Nanobody variants against an XRE family transcriptional regulator

Target, an XRE family transcriptional regulator from Pseudomonadota: MFKNGMRPVHPGEVLREDFQSEMGFSAAALARALNVSTPTVNNILLERGGVSADMALRLAICLDTTPEFWLNLQTAYELRKAEQEHGDEIAAAVHRLVA

Starting nanobody: EVQLVESGGGLVQPGGSLRLSCAASGRPLLIYVIAWYRQAPGKGRELVAGINPARDIAYADSVKGRFTISRDNAKNTLYLQMNSLRPEDTAVYYCVAASDFPALSPGFGEESMDYWGQGTLVTVSS

Predicted starting complex, target first:
């Protein structure tokens, strides 16, 4: 099973801890640079919403990453969270499709 | 393309400390799965410590509690603080990076590492 110590880290934590904290920008400054509203940025920073493909493209330009950096973080968060919450149930209920 | 240059290796007595540095250039180090690997004489390469974009950190059992990996994003540098050094820690230490971060694993496997530094020798001897 997948529940062996990898905590689900939201992309918002990475944005706060590895970018905002290090570079010292405000949510409002980031929103202006991304050309989106401040509430849109705050939803990610407060971990209330995920990173969409559109936002991944914006973040990549703004923060000098790839878009895939953000989408892979989002995917890892969702899969690790689902694994922890429902992994045993899914493994018990779901079978390989055979011909 | 990221380039990795290690420094900080040397001769140290058992119980001593060293800090290894890996200066990265070309791309931000934080977007990679990054790690320290080592190779002792006559042995294969082994993972020492790793950190990835999802903030997973792993240590080999043999170094846990003695070594600390850290990343300084502003300096684009990876560090390995090595305390309580033992003769069996003698090896060439490599800074390594992988461009692919897999969603369901930390990604620290040797076969995944695309970029390797030149290595820095650590010798722990009386």
């Amino acid at each position: 099973m997948f529940k062996n110590g990898m905590r689900p880290v939201h992309p918002g934590e990475v944005l706060r801890e590895d970018f905002q904290s290090e570079m010292g920008f405000s949510a409002a400054a980031l929103a202006r640079a991304l050309n989106v509203s401040t509430p849109t940025v705050n939803n990610i920073l407060l971990e209330r919403g995920g990173v969409s493909a559109d936002m991944a493209l914006r973040l990549a330009i703004c923060l000098d990453t790839t878009p895939e950096f953000w989408l892979n973080l989002q995917t890892a968060y969702e899969l690790r969270k689902a694994e922890q919450e429902h992994g045993d149930e899914i493994a018990a209920a779901v079978h390989r499709l055979v011909a | 393309e990221v380039q990795l240059v290690e420094s900080g290796g040397g001769l140290v007595q058992p119980g001593g400390s060293l800090r290894l540095s890996c200066a990265a250039s070309g791309r931000p180090l934080l977007i990679y799965v990054i790690a320290w690997y080592r190779q002792a004489p006559g042995k294969g390469r082994e993972l020492v410590a790793g950190i990835n974009p999802a903030r997973d950190i792993a240590y080999a059992d043999s170094v846990k509690g003695r070594f600390t990996i850290s990343r300084d994003n502003a300096k684009n540098t990876l560090y390995l603080q090595m305390n309580s050094l033992r003769p069996e820690d003698t090896a060439v230490y490599y800074c390594v990076a992988a461009s692919d971060f897999p969603a369901l694993s930390p990604g620290f496997g040797e076969e995944s590492m695309d970029y390797w530094g030149q290595g820095t020798l650590v010798t722990v001897s009386s």

All structures and binding outcomes here are computed, and none is measured. Numbering is sequential along each chain and follows no antibody scheme.

The site is mostly helical. The target presents hydrophobic surface at F19, F69, L73, A76 and L79, flanked by acidic E13, D18 and E22 and basic R80. In the starting binder, CDR1 lies against target F19 and F69, CDR2 reaches F69 and the charged residues, and CDR3 covers the helix from N72 to L79 and loop residue M6. Each round mutates the best design so far, called the baseline, and is compared with it.

Round 1. I31V and F101T in the binder are predicted to weaken binding. In the baseline, I31 of CDR1 rests on target F69, and F101 of CDR3 covers target N72, L73 and A76. Both replacements offer less hydrophobic surface, but the variant cannot be placed reliably, so its contacts are unknown.

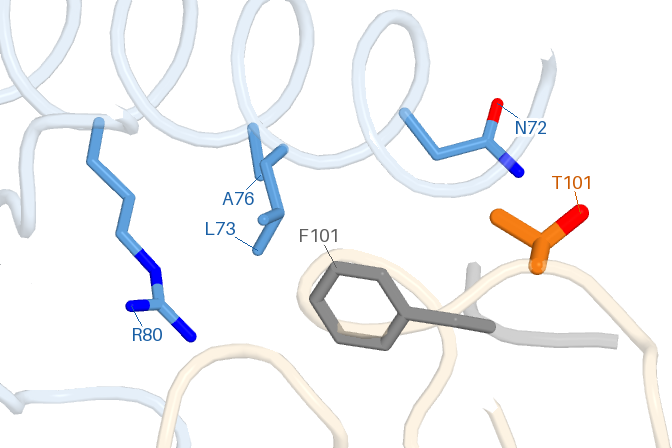
Binder F101T near target N72, L73, A76 and R80, with the old side chain gray, the new one orange and target residues blue. Throughout, dashed lines are the polar contacts of just the one model drawn; the text counts only contacts that most of the models share.

Round 2. With F101V alone, computed affinity declines relative to the baseline. No dependable structure emerges. Valine is still hydrophobic, which suggests that the target helix at N72, L73 and A76 also needs the reach or flat shape of the phenyl ring.

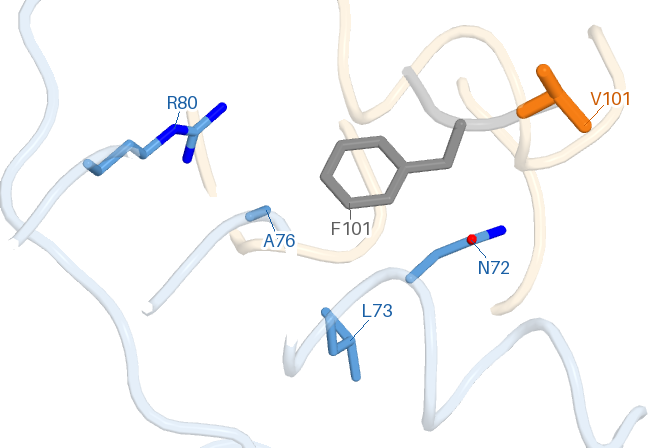
Binder F101V beside target N72, L73, A76 and R80.

Round 3. Introducing N52Y, A54Y and A103F gives a weaker predicted binder. N52 and A54 of CDR2 only graze the target, while A103 of CDR3 sits against target T75 and A76. The added rings may crowd the interface, although the variant's geometry is too uncertain to single one out.

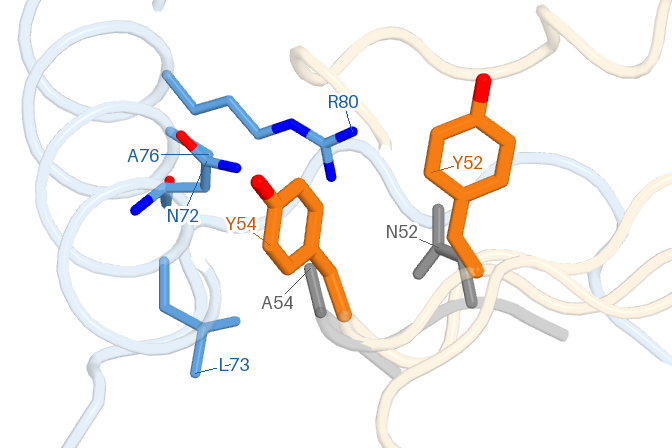
Binder A54Y and N52Y with target N72, L73, A76 and R80.

Round 4. Calculations indicate that A54L disfavors complex formation. The binder's alanine lies just within reach of target V9, L73 and R80. The leucine variant has no trustworthy placement, but a plausible reading is that this light contact leaves little room for a larger side chain.

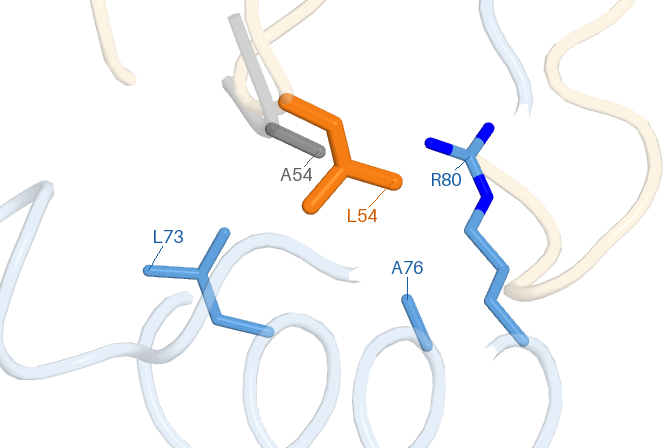
Binder A54L near target L73, A76 and R80.

Round 5. L30F, N52E and D56E together are predicted to leave binding about as it is. The binder shifts, and F30 extends the leucine's contact with target F19 to D18, E22 and M23. Binder E52 finds no steady partner, and the salt bridge from position 56 moves from target R80 to R7. Binder R55 loses its bridge to target E13. Gains and losses may cancel, and the starting design remains the baseline.

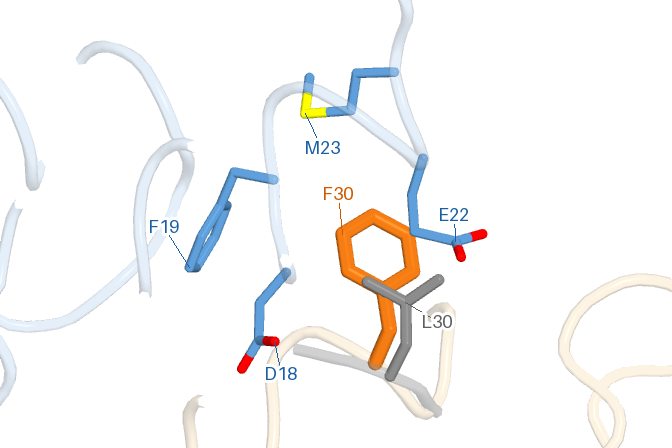
Binder L30F with target D18, F19, E22 and M23, the old binder overlaid on the new placement.

Round 6. For the P28Y, F101Y and L104F variant, modelled affinity falls below the baseline. Binder P28 has no stable contact beforehand, and L104 leans on target L79. A hydroxyl at position 101 could be costly to bury near target L73, but with combined mutations and no reliable structure, the cause is unresolved.

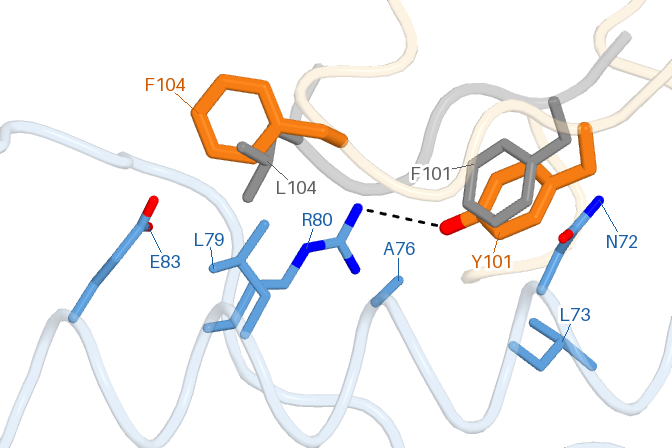
Binder F101Y and L104F with target N72, L73, A76, L79, R80 and E83.

Round 7. With L30I, A103L and P106W swapped in, the nanobody is expected to bind much like the baseline. I30 adds target D18 and F69 to the F19 contact, L103 trades target A76 for N72 and L79, and W106 reaches target G5 as well as M6. Broader contact brings no clear benefit, and the mutations are not kept.

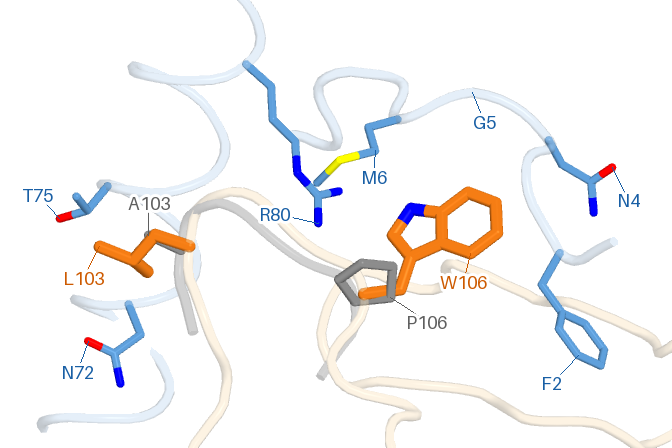
Binder A103L and P106W with target F2, N4, G5, M6, N72, T75 and R80.

Round 8. Calculations indicate that I31L with D56Q favors complex formation. L31 stays on target F69, while Q56 gives up the salt bridge to target R80 and lies against M6. Leucine's branching may suit the ring better, or neutral glutamine may suit the methionine, but the effects are not separated. Both mutations enter the baseline.

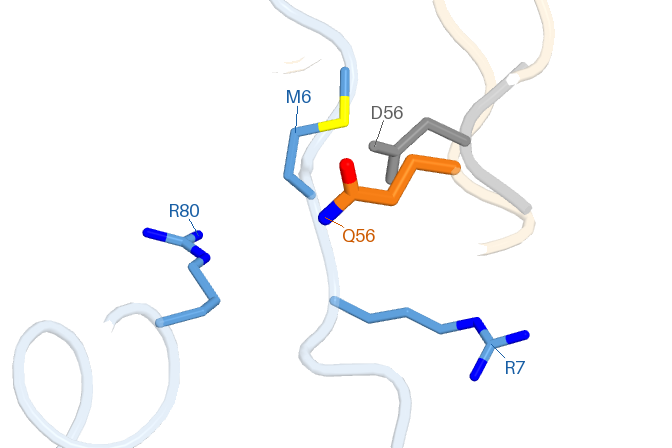
Binder D56Q near target M6, R7 and R80.

Round 9. L31A and A54W in the binder are predicted to weaken binding greatly. The first trims the side chain that meets target F69, and the second puts a bulky ring where alanine skims target V9, V14 and L73. Lost packing and crowding are both plausible, though no credible complex is available to check them.

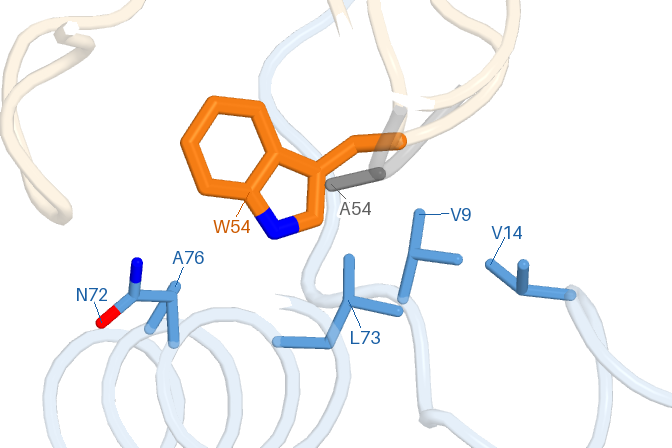
Binder A54W with target V9, V14, N72, L73 and A76.

Round 10. The F101G variant's computed affinity drops relative to the baseline. Binder F101 lies on target N72 and L73 and hydrogen-bonds to N72 through its backbone, whereas glycine only brushes N72. Binder A103 also loses target N72 and T75, suggesting that the ring helps hold the neighboring loop on the helix.

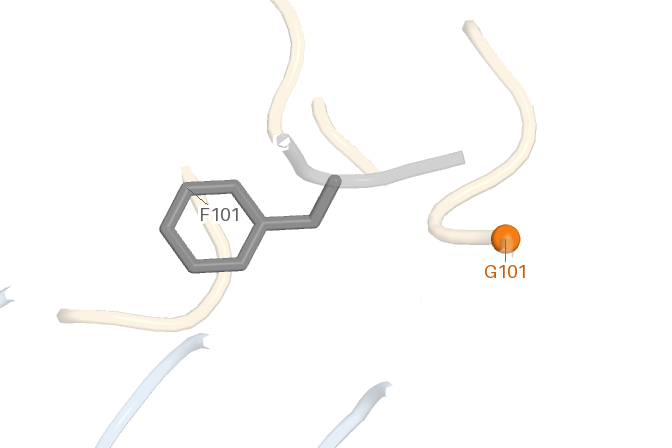
Binder F101G, with the old binder overlaid on the new placement and no target residue near enough to draw.

Round 11. Introducing L30F alone gives a stronger predicted binder. Leucine meets only target F19, while phenylalanine spans D18, F19 and E22, and binder L31 now reaches F19 too. The larger ring probably covers this helix more fully, a benefit not apparent among the other changes of round 5. F30 is carried forward.

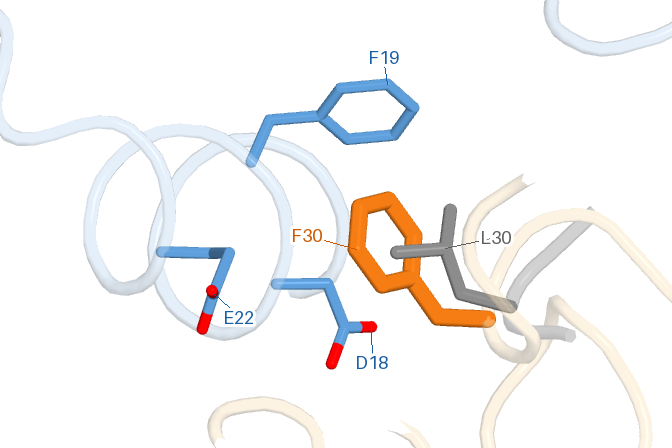
Binder L30F against target D18, F19 and E22.

Round 12. Calculations indicate that A54F, A103W and P106L strongly disfavor complex formation. In the baseline, A103 contacts target N72 and T75, and P106 contacts target N4 and M6. The new arrangement is uncertain. The result is consistent with crowding at binder position 54, although either CDR3 mutation could contribute.

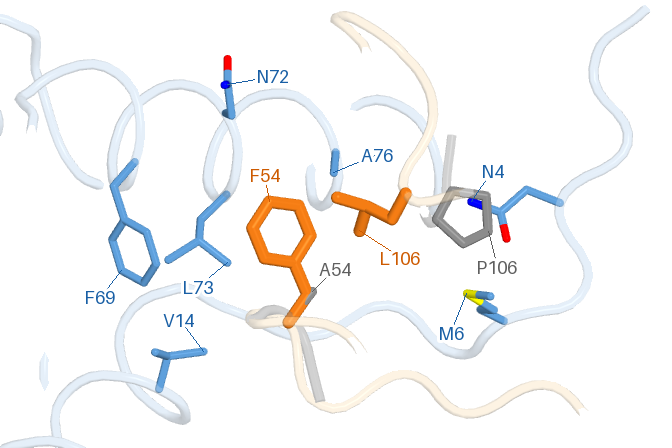
Binder A54F and P106L with target N4, M6, V14, F69, N72, L73 and A76.

Round 13. L31Y, Q56D and P106L in the binder are predicted to strengthen binding. Y31 leaves target F69, keeps F19, adds M23 and T65, and hydrogen-bonds to the backbone of L63. A ring with a polar tip seems well suited to this mixed surface. D56 exchanges contacts with target N4 and M6 for the R80 salt bridge, and L106 retains target M6, while binder R55 loses its bridge to target E13. All three mutations join the baseline, with their individual contributions unknown.

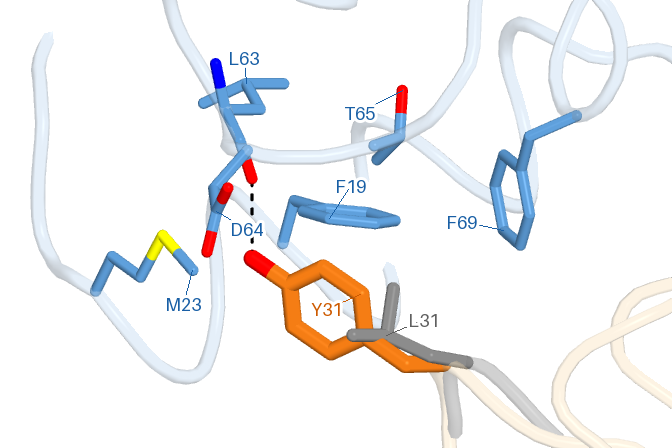
Binder L31Y with target F19, M23, L63, D64, T65 and F69.

Round 14. With D56W, Y59F and P102I, modelled affinity falls far below the baseline. W56 lies against target M6, A76 and R80 but cannot form a salt bridge, and neither F59 nor I102 holds a target contact. Lost charge may not be the whole explanation, since Q56 is tolerated in round 8. Tryptophan's bulk or a looser CDR3 without its proline could also matter.

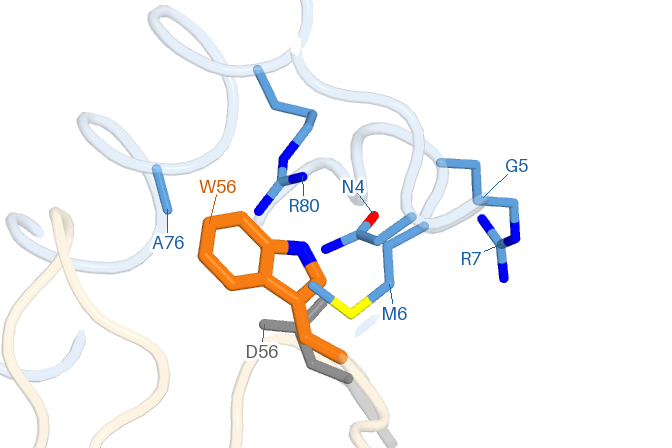
Binder D56W with target N4, G5, M6, R7, A76 and R80.

Round 15. With L104G and S105E swapped in, predicted binding is about unchanged. Binder L104 only skims target T75 and L79, and neither new residue engages the target steadily. Although binder A103 loses target T75, positions 104 and 105 appear peripheral. The baseline stands.

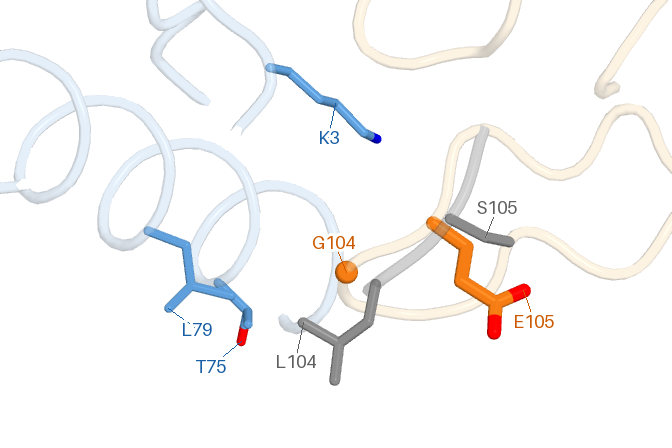
Binder L104G and S105E near target K3, T75 and L79.

Round 16. Calculations indicate that A58E is roughly neutral toward complex formation. Neither alanine nor glutamate at this CDR2 position makes a lasting target contact, so the charge probably stays in solvent. The mutation is not retained.

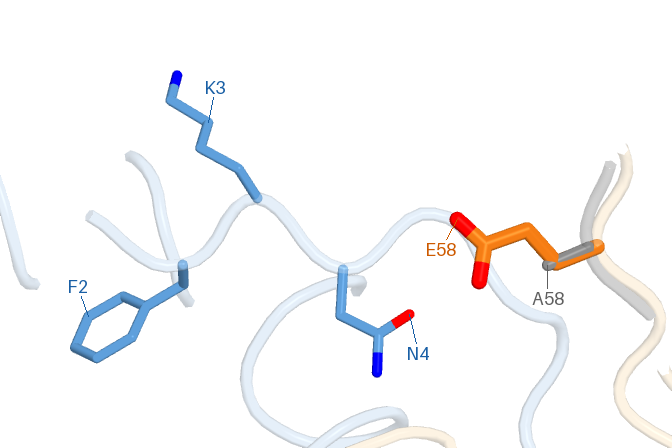
Binder A58E near target F2, K3 and N4.

Round 17. Y31L and A58K are predicted to weaken binding sharply. L31 returns to target F69 and keeps F19 but forfeits M23, T65 and the L63 hydrogen bond, while K58 just reaches target M6. The binder shifts: R55 regains target E13, R27 loses its salt bridge and hydrogen bond to target D64, and F101 loses its hydrogen bond to target N72. Tyrosine may anchor CDR1, but the lysine could share responsibility.

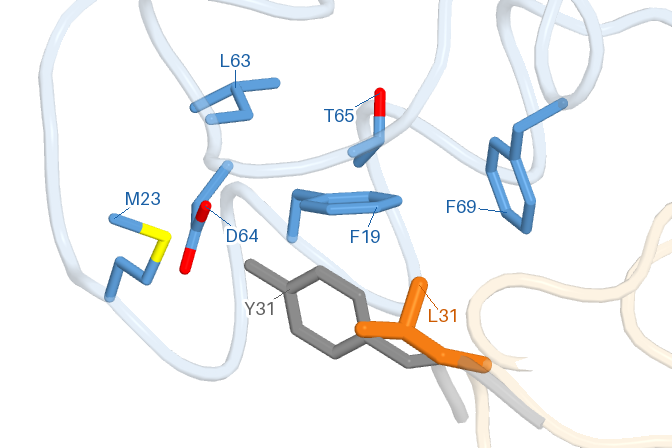
Binder Y31L with target F19, M23, L63, D64, T65 and F69.

Round 18. For the F30Y, P53N and L106W variant, computed affinity declines steeply. Y30 and N53 keep their predecessors' partners, W106 moves from target M6 to A76, and binder A103 loses target T75. These contacts hardly explain so large a loss. One possibility is the cost of burying polar groups against target F19 and F69.

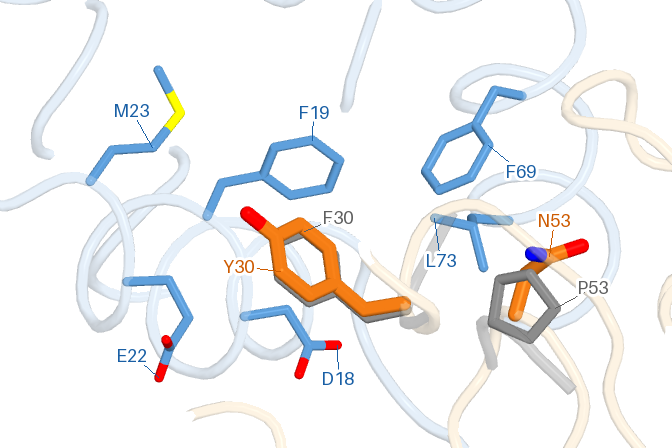
Binder F30Y and P53N with target D18, F19, E22, M23, F69 and L73.

The best design overall comes from round 13. It differs from the start by L30F, I31Y and P106L and is predicted to bind far better, with a confidently modelled interface.

Final nanobody: EVQLVESGGGLVQPGGSLRLSCAASGRPLFYYVIAWYRQAPGKGRELVAGINPARDIAYADSVKGRFTISRDNAKNTLYLQMNSLRPEDTAVYYCVAASDFPALSLGFGEESMDYWGQGTLVTVSS

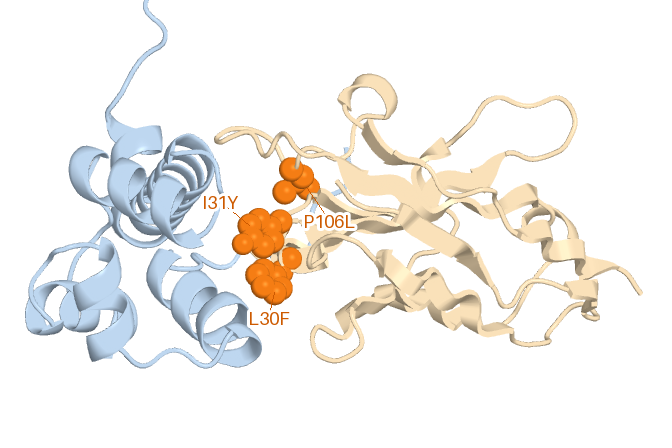
The final complex, with the target pale blue, the binder pale orange and side chains that differ from the start as orange spheres.

For this target, the predictions favor aromatic side chains on the helical surface. Binder F30 covers target D18, F19 and E22, and binder F101 covers target N72 and L73, each choice supported by single mutations. Binder Y31 combines packing with a hydrogen bond to the target backbone, though its evidence comes from combined changes. Around these rings, the favored design pairs charges: binder R27 with target D64, binder R55 and R71 with target D18, and binder D56 with target R80, although glutamine also serves at 56 in an earlier baseline. Nonpolar binder residues P53, A103 and L106 complete the packing.

The predictions argue against shrinking binder F101 or enlarging A54. Variants containing Y30, N53, W56 or Y101 also fare worse, but always alongside other mutations. The changes A58E, L104G and S105E make little predicted difference, and added contact alone does not reliably improve a design.